The target is a glutaredoxin domain-containing protein from the Parcubacteria group of bacteria. The site of interest is a helix and the loop that follows it, which together offer a binder both side chains to pack against and exposed backbone for hydrogen bonds.

Target sequence: MFHFVNFNPEINKAVGGHHLNMSKVIIYSTPTCHFCHMAKEYFKSKNIAYEDIDVGPGNIEKQKELIQKSGQYGVPVIFIDDKMVLGFDRPKINQLLKTS

The starting binder is a nanobody: EVQLLESGGGEVQPGGSLRLSCAASGFTLSNYFMSWYRQAPGKQREWVSTILTSGSTVYAESVKGRFTISRDNAKNTLYLQMSSLRAEDTAVYYCAKGAEEGGFGYSDNDGIDYWGQGTLVTVKP

Predicted structure:
Amino acid sequence: MFHFVNFNPEINKAVGGHHLNMSKVIIYSTPTCHFCHMAKEYFKSKNIAYEDIDVGPGNIEKQKELIQKSGQYGVPVIFIDDKMVLGFDRPKINQLLKTS
Amino acid sequence: EVQLLESGGGEVQPGGSLRLSCAASGFTLSNYFMSWYRQAPGKQREWVSTILTSGSTVYAESVKGRFTISRDNAKNTLYLQMSSLRAEDTAVYYCAKGAEEGGFGYSDNDGIDYWGQGTLVTVKP
């Protein structure tokens, strides 16, 4: 049974019907990145599932992928439904999630 | 003191070639992600190409197949070989150093801590 909190009423009003549209969240991070850890803890605290893509040393193809997508080499880089957020920008993240 | 000195810019006809150089001092170039960026008049600075510490290279779609980033570790110098130049390639080109040894830095400064002064490339109409 999924826990439903703070529905957007125009997207889904069903209770118990698994119609909650959840944002797809992808985080590009490195193991030593403090703000990446903060971003992951933020998503965990809000029960938001995310995929973590490690661009740390040795992950060359993922490093190339992130640079190609972002045009820079800072982390974290967060995608919410394919919209890119550079850094742990909570106002922009919350706007894109529409779940607060 | 970290310094990045770009050279090799100039005027060129459409379809022509130029090679840009970025002489680095104060750090070992191969230990950092190194990039070329460019800024056309009235536009935001845009990423062109990066060479990773591994030596792997990445290119913006607009320059793929026409530009080649490389480095000479013995000379501590970054290069951008530009060919098949077009009017839209007209810009000031900047060399940029990654902030973190071995990889990515923070996104709040694009992961970059030093920029060169730039070298102007003008592709004639």

Residues are numbered sequentially along each chain, not by an antibody scheme. All structures and outcomes here come from computation, and none has been measured.

At the start, the nanobody's CDR2 and nearby framework lie against the target helix around Ile67, while CDR3 follows the target loop from Gln72 to Pro76. Each variant makes one edit to the best design so far, the incumbent.

## Asp110 to Phe

Changing Asp110 to Phe in CDR3 is predicted to stabilize the complex. The aspartate rests against target Gln72 and forms backbone hydrogen bonds with Tyr73 and Gly74. Phenylalanine keeps all of these and also reaches target Leu86, so the gain plausibly comes from covering a hydrophobic side chain with a nonpolar ring. This variant becomes the incumbent.

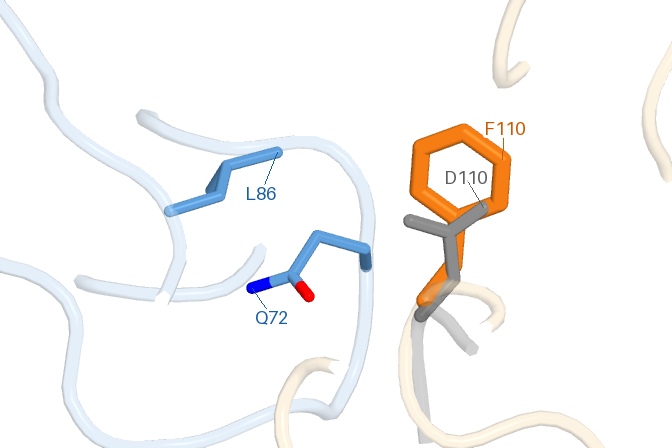
Asp110 to Phe beside Gln72 and Leu86, with the old side chain in gray, the new one in orange and target residues in blue. Dashes in these pictures mark polar contacts in a single prediction; only those that persist from model to model count as bonds in the text.

## Ala96 to Arg

Ala96 to Arg, at the base of CDR3, leaves predicted binding about the same. Alanine only grazes target Tyr73, whereas the backbones of Arg96 and binder Gly98 both hydrogen-bond to it. Binder Phe110, however, loses its contacts with target Gln72 and Tyr73, which may cancel the gain. Ala96 stays.

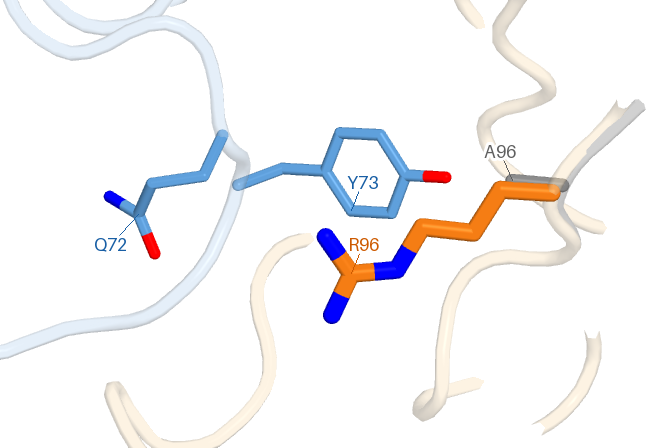
Ala96 to Arg, with target Gln72 and Tyr73.

## Thr50 to Tyr

With Thr50 to Tyr in CDR2, the modelled interface deteriorates. Threonine sits against target Ile67 and Tyr73 and hydrogen-bonds to the latter. Tyrosine extends to target Gly71 and Gln72 and bonds to their backbone, but gives up the bond to Tyr73. The smaller residue may simply fit better despite touching less, and it is retained.

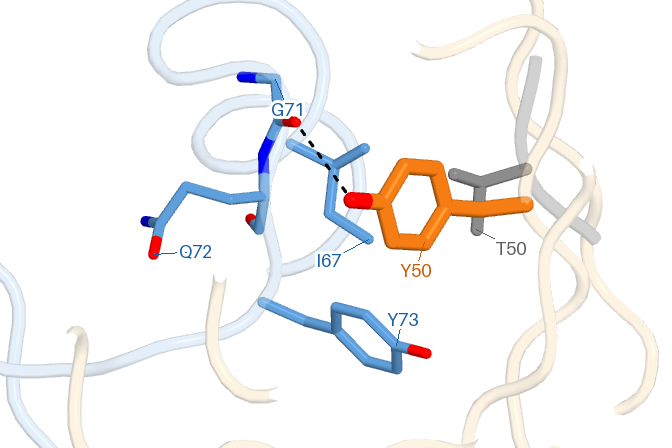
Thr50 to Tyr among target Ile67, Gly71, Gln72 and Tyr73.

## Ser56 to Arg

Ser56 to Arg in CDR2 makes a far poorer predicted binder. Serine lies against target Lys64, while the arginine variant cannot be placed reliably on the target. Repulsion between two positive side chains is one possibility, but there are no dependable contacts to check it against. The edit is dropped.

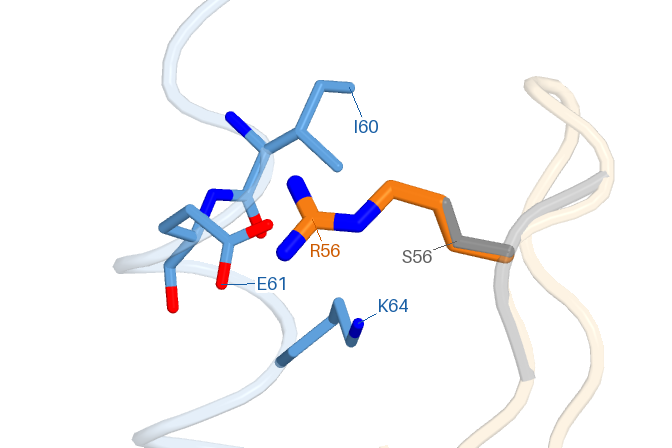
Ser56 to Arg, laid onto the incumbent's pose near target Ile60, Glu61 and Lys64.

## Gly98 to Ser

Gly98 to Ser in CDR3 is expected to make little difference. Glycine hardly reaches target Tyr73, and serine makes fuller contact without any evident benefit. The incumbent keeps its glycine.

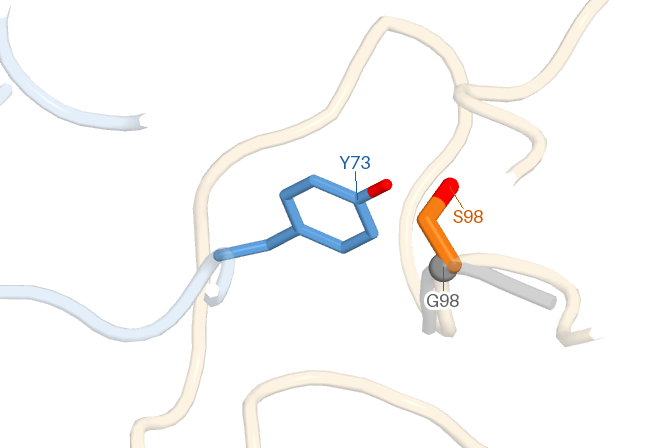
Gly98 to Ser next to target Tyr73.

## Phe104 to Met

With Phe104 to Met in CDR3, the nanobody is predicted to bind more tightly. Phenylalanine occupies a largely hydrophobic patch formed by target Val55, Gln63, Leu66, Ile67, Tyr73 and Val75. Methionine gives up Leu66 and Val75 in this model but reaches Thr30.

Elsewhere, the backbones of binder Phe33 and Gly98 gain hydrogen bonds to target Tyr73, and binder Tyr106 shifts from target Phe35 to Cys33. A flexible nonpolar chain may fill the patch while letting its neighbors settle more comfortably than a rigid ring does. Met104 joins Phe110 in the incumbent.

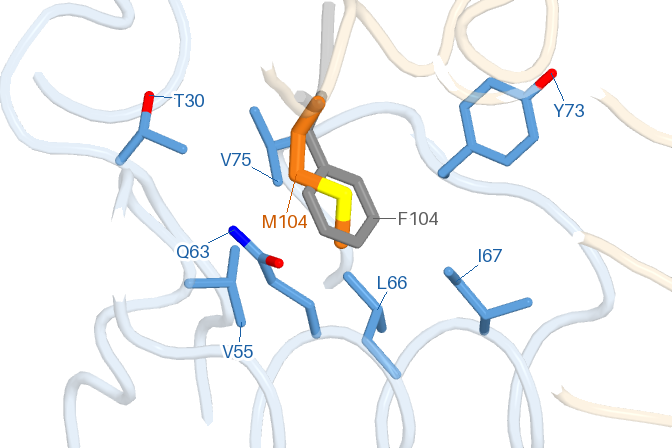
Phe104 to Met, with target Thr30, Val55, Gln63, Leu66, Ile67, Tyr73 and Val75.

## Ala96 to Gly

Ala96 to Gly is expected to hurt binding. Both residues only brush target Tyr73, so the contacts do not explain the result. Since arginine is tolerated here, glycine may make the base of CDR3 too flexible. Alanine remains.

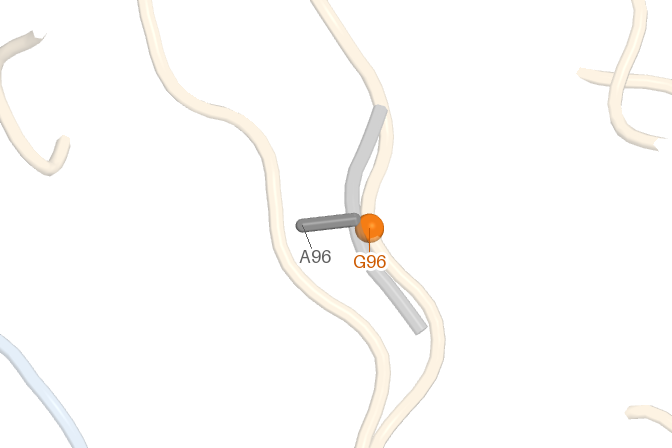
Ala96 to Gly, with no target residue close enough to draw.

## Gly111 to Ala

Gly111 to Ala in CDR3 is predicted to destabilize the complex. Glycine skims target Gln72, Tyr73 and Gly74, while alanine presses on Tyr73. Binder Ser35 and Phe110 both lose hydrogen bonds to that tyrosine, and Phe110 also leaves target Gln72. Even a methyl group seems to disturb this arrangement, and the edit is not kept.

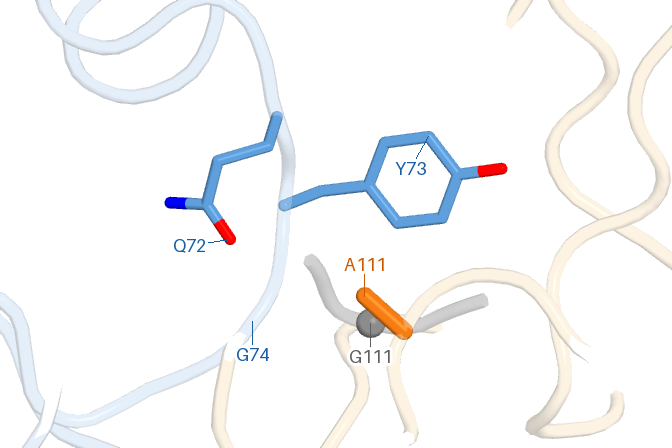
Gly111 to Ala beside target Gln72, Tyr73 and Gly74.

## Gly111 to Arg

The Gly111 to Arg variant is predicted to bind much more weakly. Where glycine lies lightly along the target loop, arginine finds no consistent partner. Binder Asp108 picks up target Phe35, but the hydrogen bonds from binder Ser35 and Phe110 to target Tyr73 disappear again. The incumbent stands.

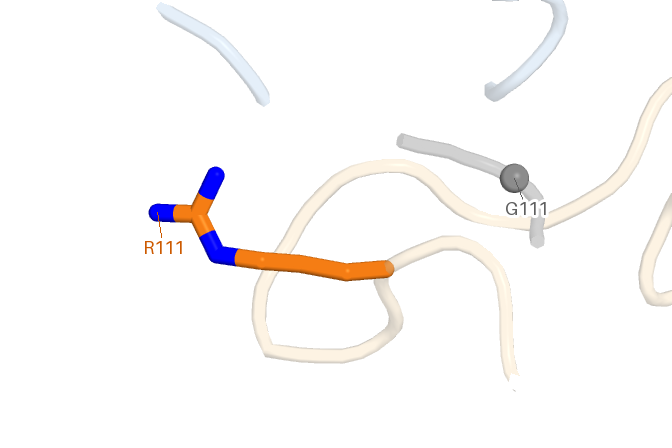
Gly111 to Arg, with the old binder laid onto the new pose and no target residue near enough to draw.

## Gly105 to Ile

Gly105 to Ile in CDR3 gives a poorer predicted binder. Its backbone hydrogen bonds with target Tyr73 and Val75 survive, and binder Tyr106 gains contact with Val75. But binder Met104 loses target Thr30, and binder Ser107 loses bonds to the backbone of target Gly74 and Val75. A branched side chain probably distorts this closely fitted stretch, so glycine stays.

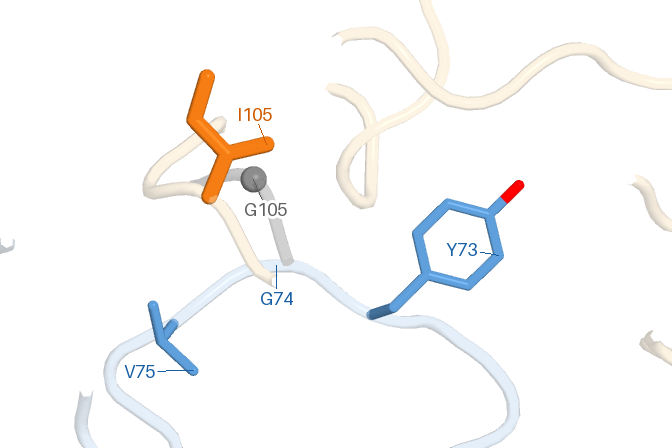
Gly105 to Ile alongside target Tyr73, Gly74 and Val75.

## Met104 to Thr

With Met104 to Thr, the modelled interface deteriorates sharply. Methionine contacts target Thr30, Val55, Gln63, Ile67 and Tyr73, a patch that the shorter, more polar threonine scarcely reaches. Binder Gly105 and Ser107 also lose hydrogen bonds to the target loop, and new contacts at binder Tyr106 and Phe110 do not compensate. The position appears to need nonpolar reach, and Met104 is kept.

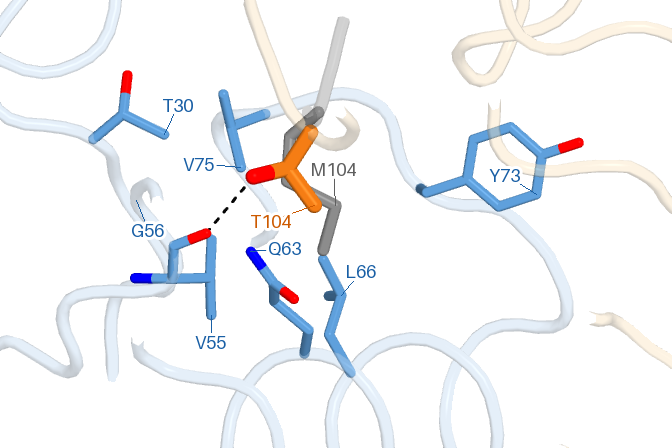
Met104 to Thr, with target residues including Thr30, Val55, Gly56 and Gln63.

## Gly111 to Leu

Gly111 to Leu is expected to hurt binding badly. Leucine makes firmer contact than glycine with target Gln72 and Gly74, but binder Phe33 and Ser35 lose hydrogen bonds to target Tyr73, as does binder Tyr37 to target Gly71. Alanine, arginine and leucine all break the Ser35 bond, which suggests that a side chain here fits only at its neighbors' expense. Gly111 remains.

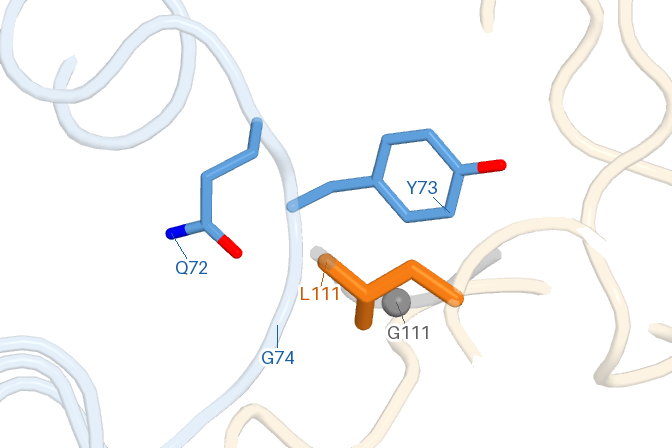
Gly111 to Leu near target Gln72, Tyr73 and Gly74.

## Gly105 to Tyr

Gly105 to Tyr is predicted to destabilize the complex severely. The position again keeps its backbone bonds with target Tyr73 and Val75, and binder Tyr106 and Phe110 add contacts. Yet the side chain of binder Ser107 loses its bonds to the backbone of target Gly74, Val75 and Pro76. As with isoleucine, bulk here seems to dislodge that serine, and the edit is discarded.

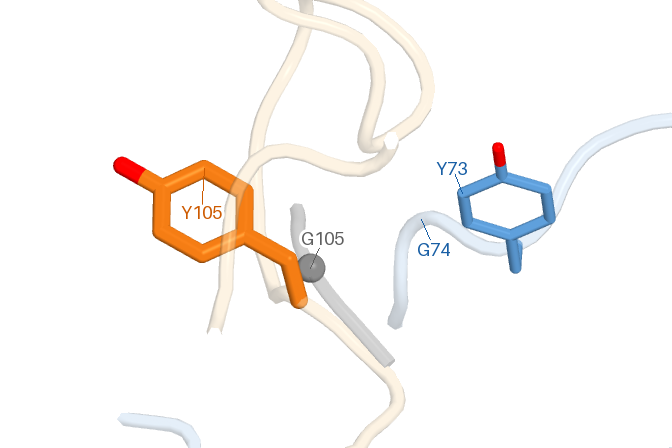
Gly105 to Tyr beside target Tyr73 and Gly74.

## Ser107 to Thr

After Ser107 to Thr in CDR3, predicted binding is essentially unchanged. Serine's hydroxyl bonds to the backbone of target Gly74, Val75 and Pro76. Threonine bonds to Gly87 instead and adds packing against Gly74 and Gly87, while keeping the backbone pairing with Val75. The trade looks even, and Ser107 stays.

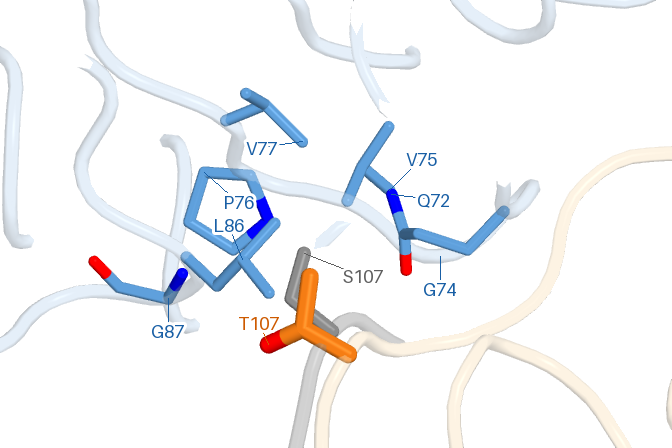
Ser107 to Thr, with target residues including Gly74, Val75, Pro76, Leu86 and Gly87.

## Phe33 to His

Phe33 to His in CDR1 yields a much poorer predicted binder. Both rings lie against target Tyr73, with the same backbone hydrogen bond, but histidine loses target Ile67. Binder Ser107 also loses its bond to target Gly74. The smaller, more polar ring is probably a poor match for the helix's hydrophobic face, and Phe33 is retained.

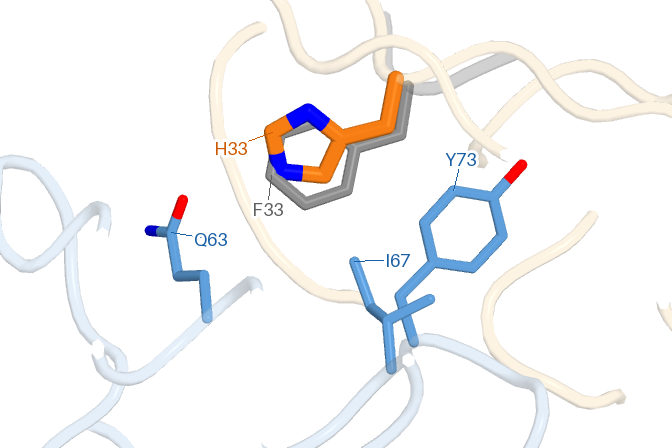
Phe33 to His near target Gln63, Ile67 and Tyr73.

## Tyr106 to Ser

With Tyr106 to Ser in CDR3, the modelled interface improves. Tyrosine rests on target Cys33, whereas serine only grazes Gly74 and Val75. Elsewhere, binder Ser56 gains a hydrogen bond to target Lys64, and binder Ser107 gains one to target Gly87 while losing its Gly74 bond and Leu86 contact. Serine's own contacts do not explain the gain, which may come from these small rearrangements. Ser106 enters the incumbent.

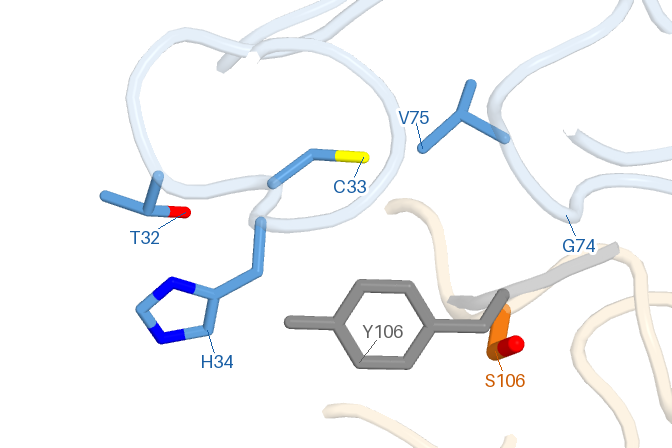
Tyr106 to Ser, with target Thr32, Cys33, His34, Gly74 and Val75.

## Gly98 to Ala

The Gly98 to Ala variant is predicted to bind far more weakly and is not kept. Alanine turns a glancing contact with target Tyr73 into a firm one. Target Gln63 exchanges binder Leu52 for Phe33, and binder Ser107 loses its bond to target Gly87.

Size alone is an unlikely explanation, because serine is tolerated here in an earlier incumbent. The cause could be the missing hydroxyl, or a loop made less forgiving by Met104 and Ser106. These variants cannot separate the two.

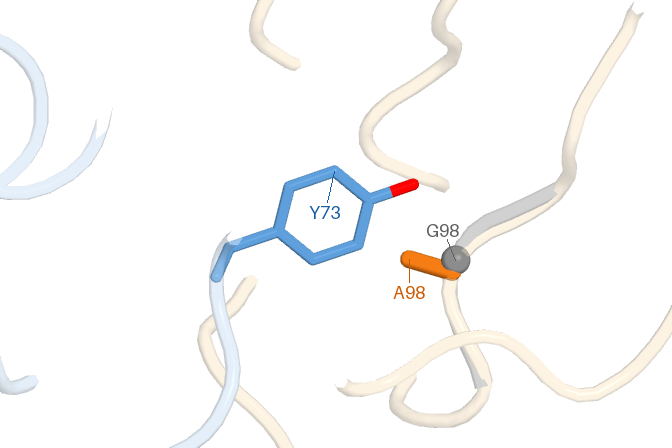
Gly98 to Ala next to target Tyr73.

## What this target wants

The best design combines Asp110 to Phe, Phe104 to Met and Tyr106 to Ser. It is a far better predicted binder than the starting nanobody, and its interface is modelled with confidence.

Final sequence: EVQLLESGGGEVQPGGSLRLSCAASGFTLSNYFMSWYRQAPGKQREWVSTILTSGSTVYAESVKGRFTISRDNAKNTLYLQMSSLRAEDTAVYYCAKGAEEGGMGSSDNFGIDYWGQGTLVTVKP

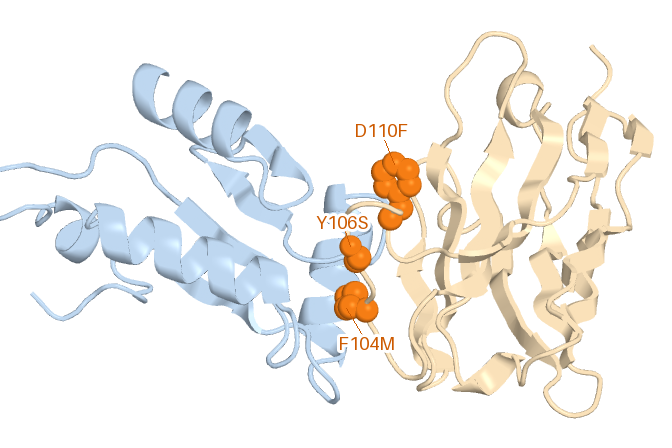
The final complex, with the target in pale blue, the binder in pale orange and the edited side chains Met104, Ser106 and Phe110 as orange spheres.

The predictions favor a binder that surrounds target Tyr73 and Ile67 while pairing with the loop's backbone. Binder Phe33 and Thr50 touch both residues, Ser35 hydrogen-bonds to Tyr73, and Gly105, Ser107 and Phe110 supply the backbone pairing.

The preferred binder side chains are a long, flexible, nonpolar one at 104, a hydrophobic ring at 33, and another at 110 that reaches target Leu86. Small hydroxyl-bearing residues suit 50, 56, 106 and 107.

The models favor keeping glycine at 105 and 111, and it is the safer choice at 98. They argue against arginine at 56, glycine at 96, tyrosine at 50, and smaller polar residues at 33 or 104. Above all, they caution against adding contact at one position at the cost of the hydrogen bonds around it.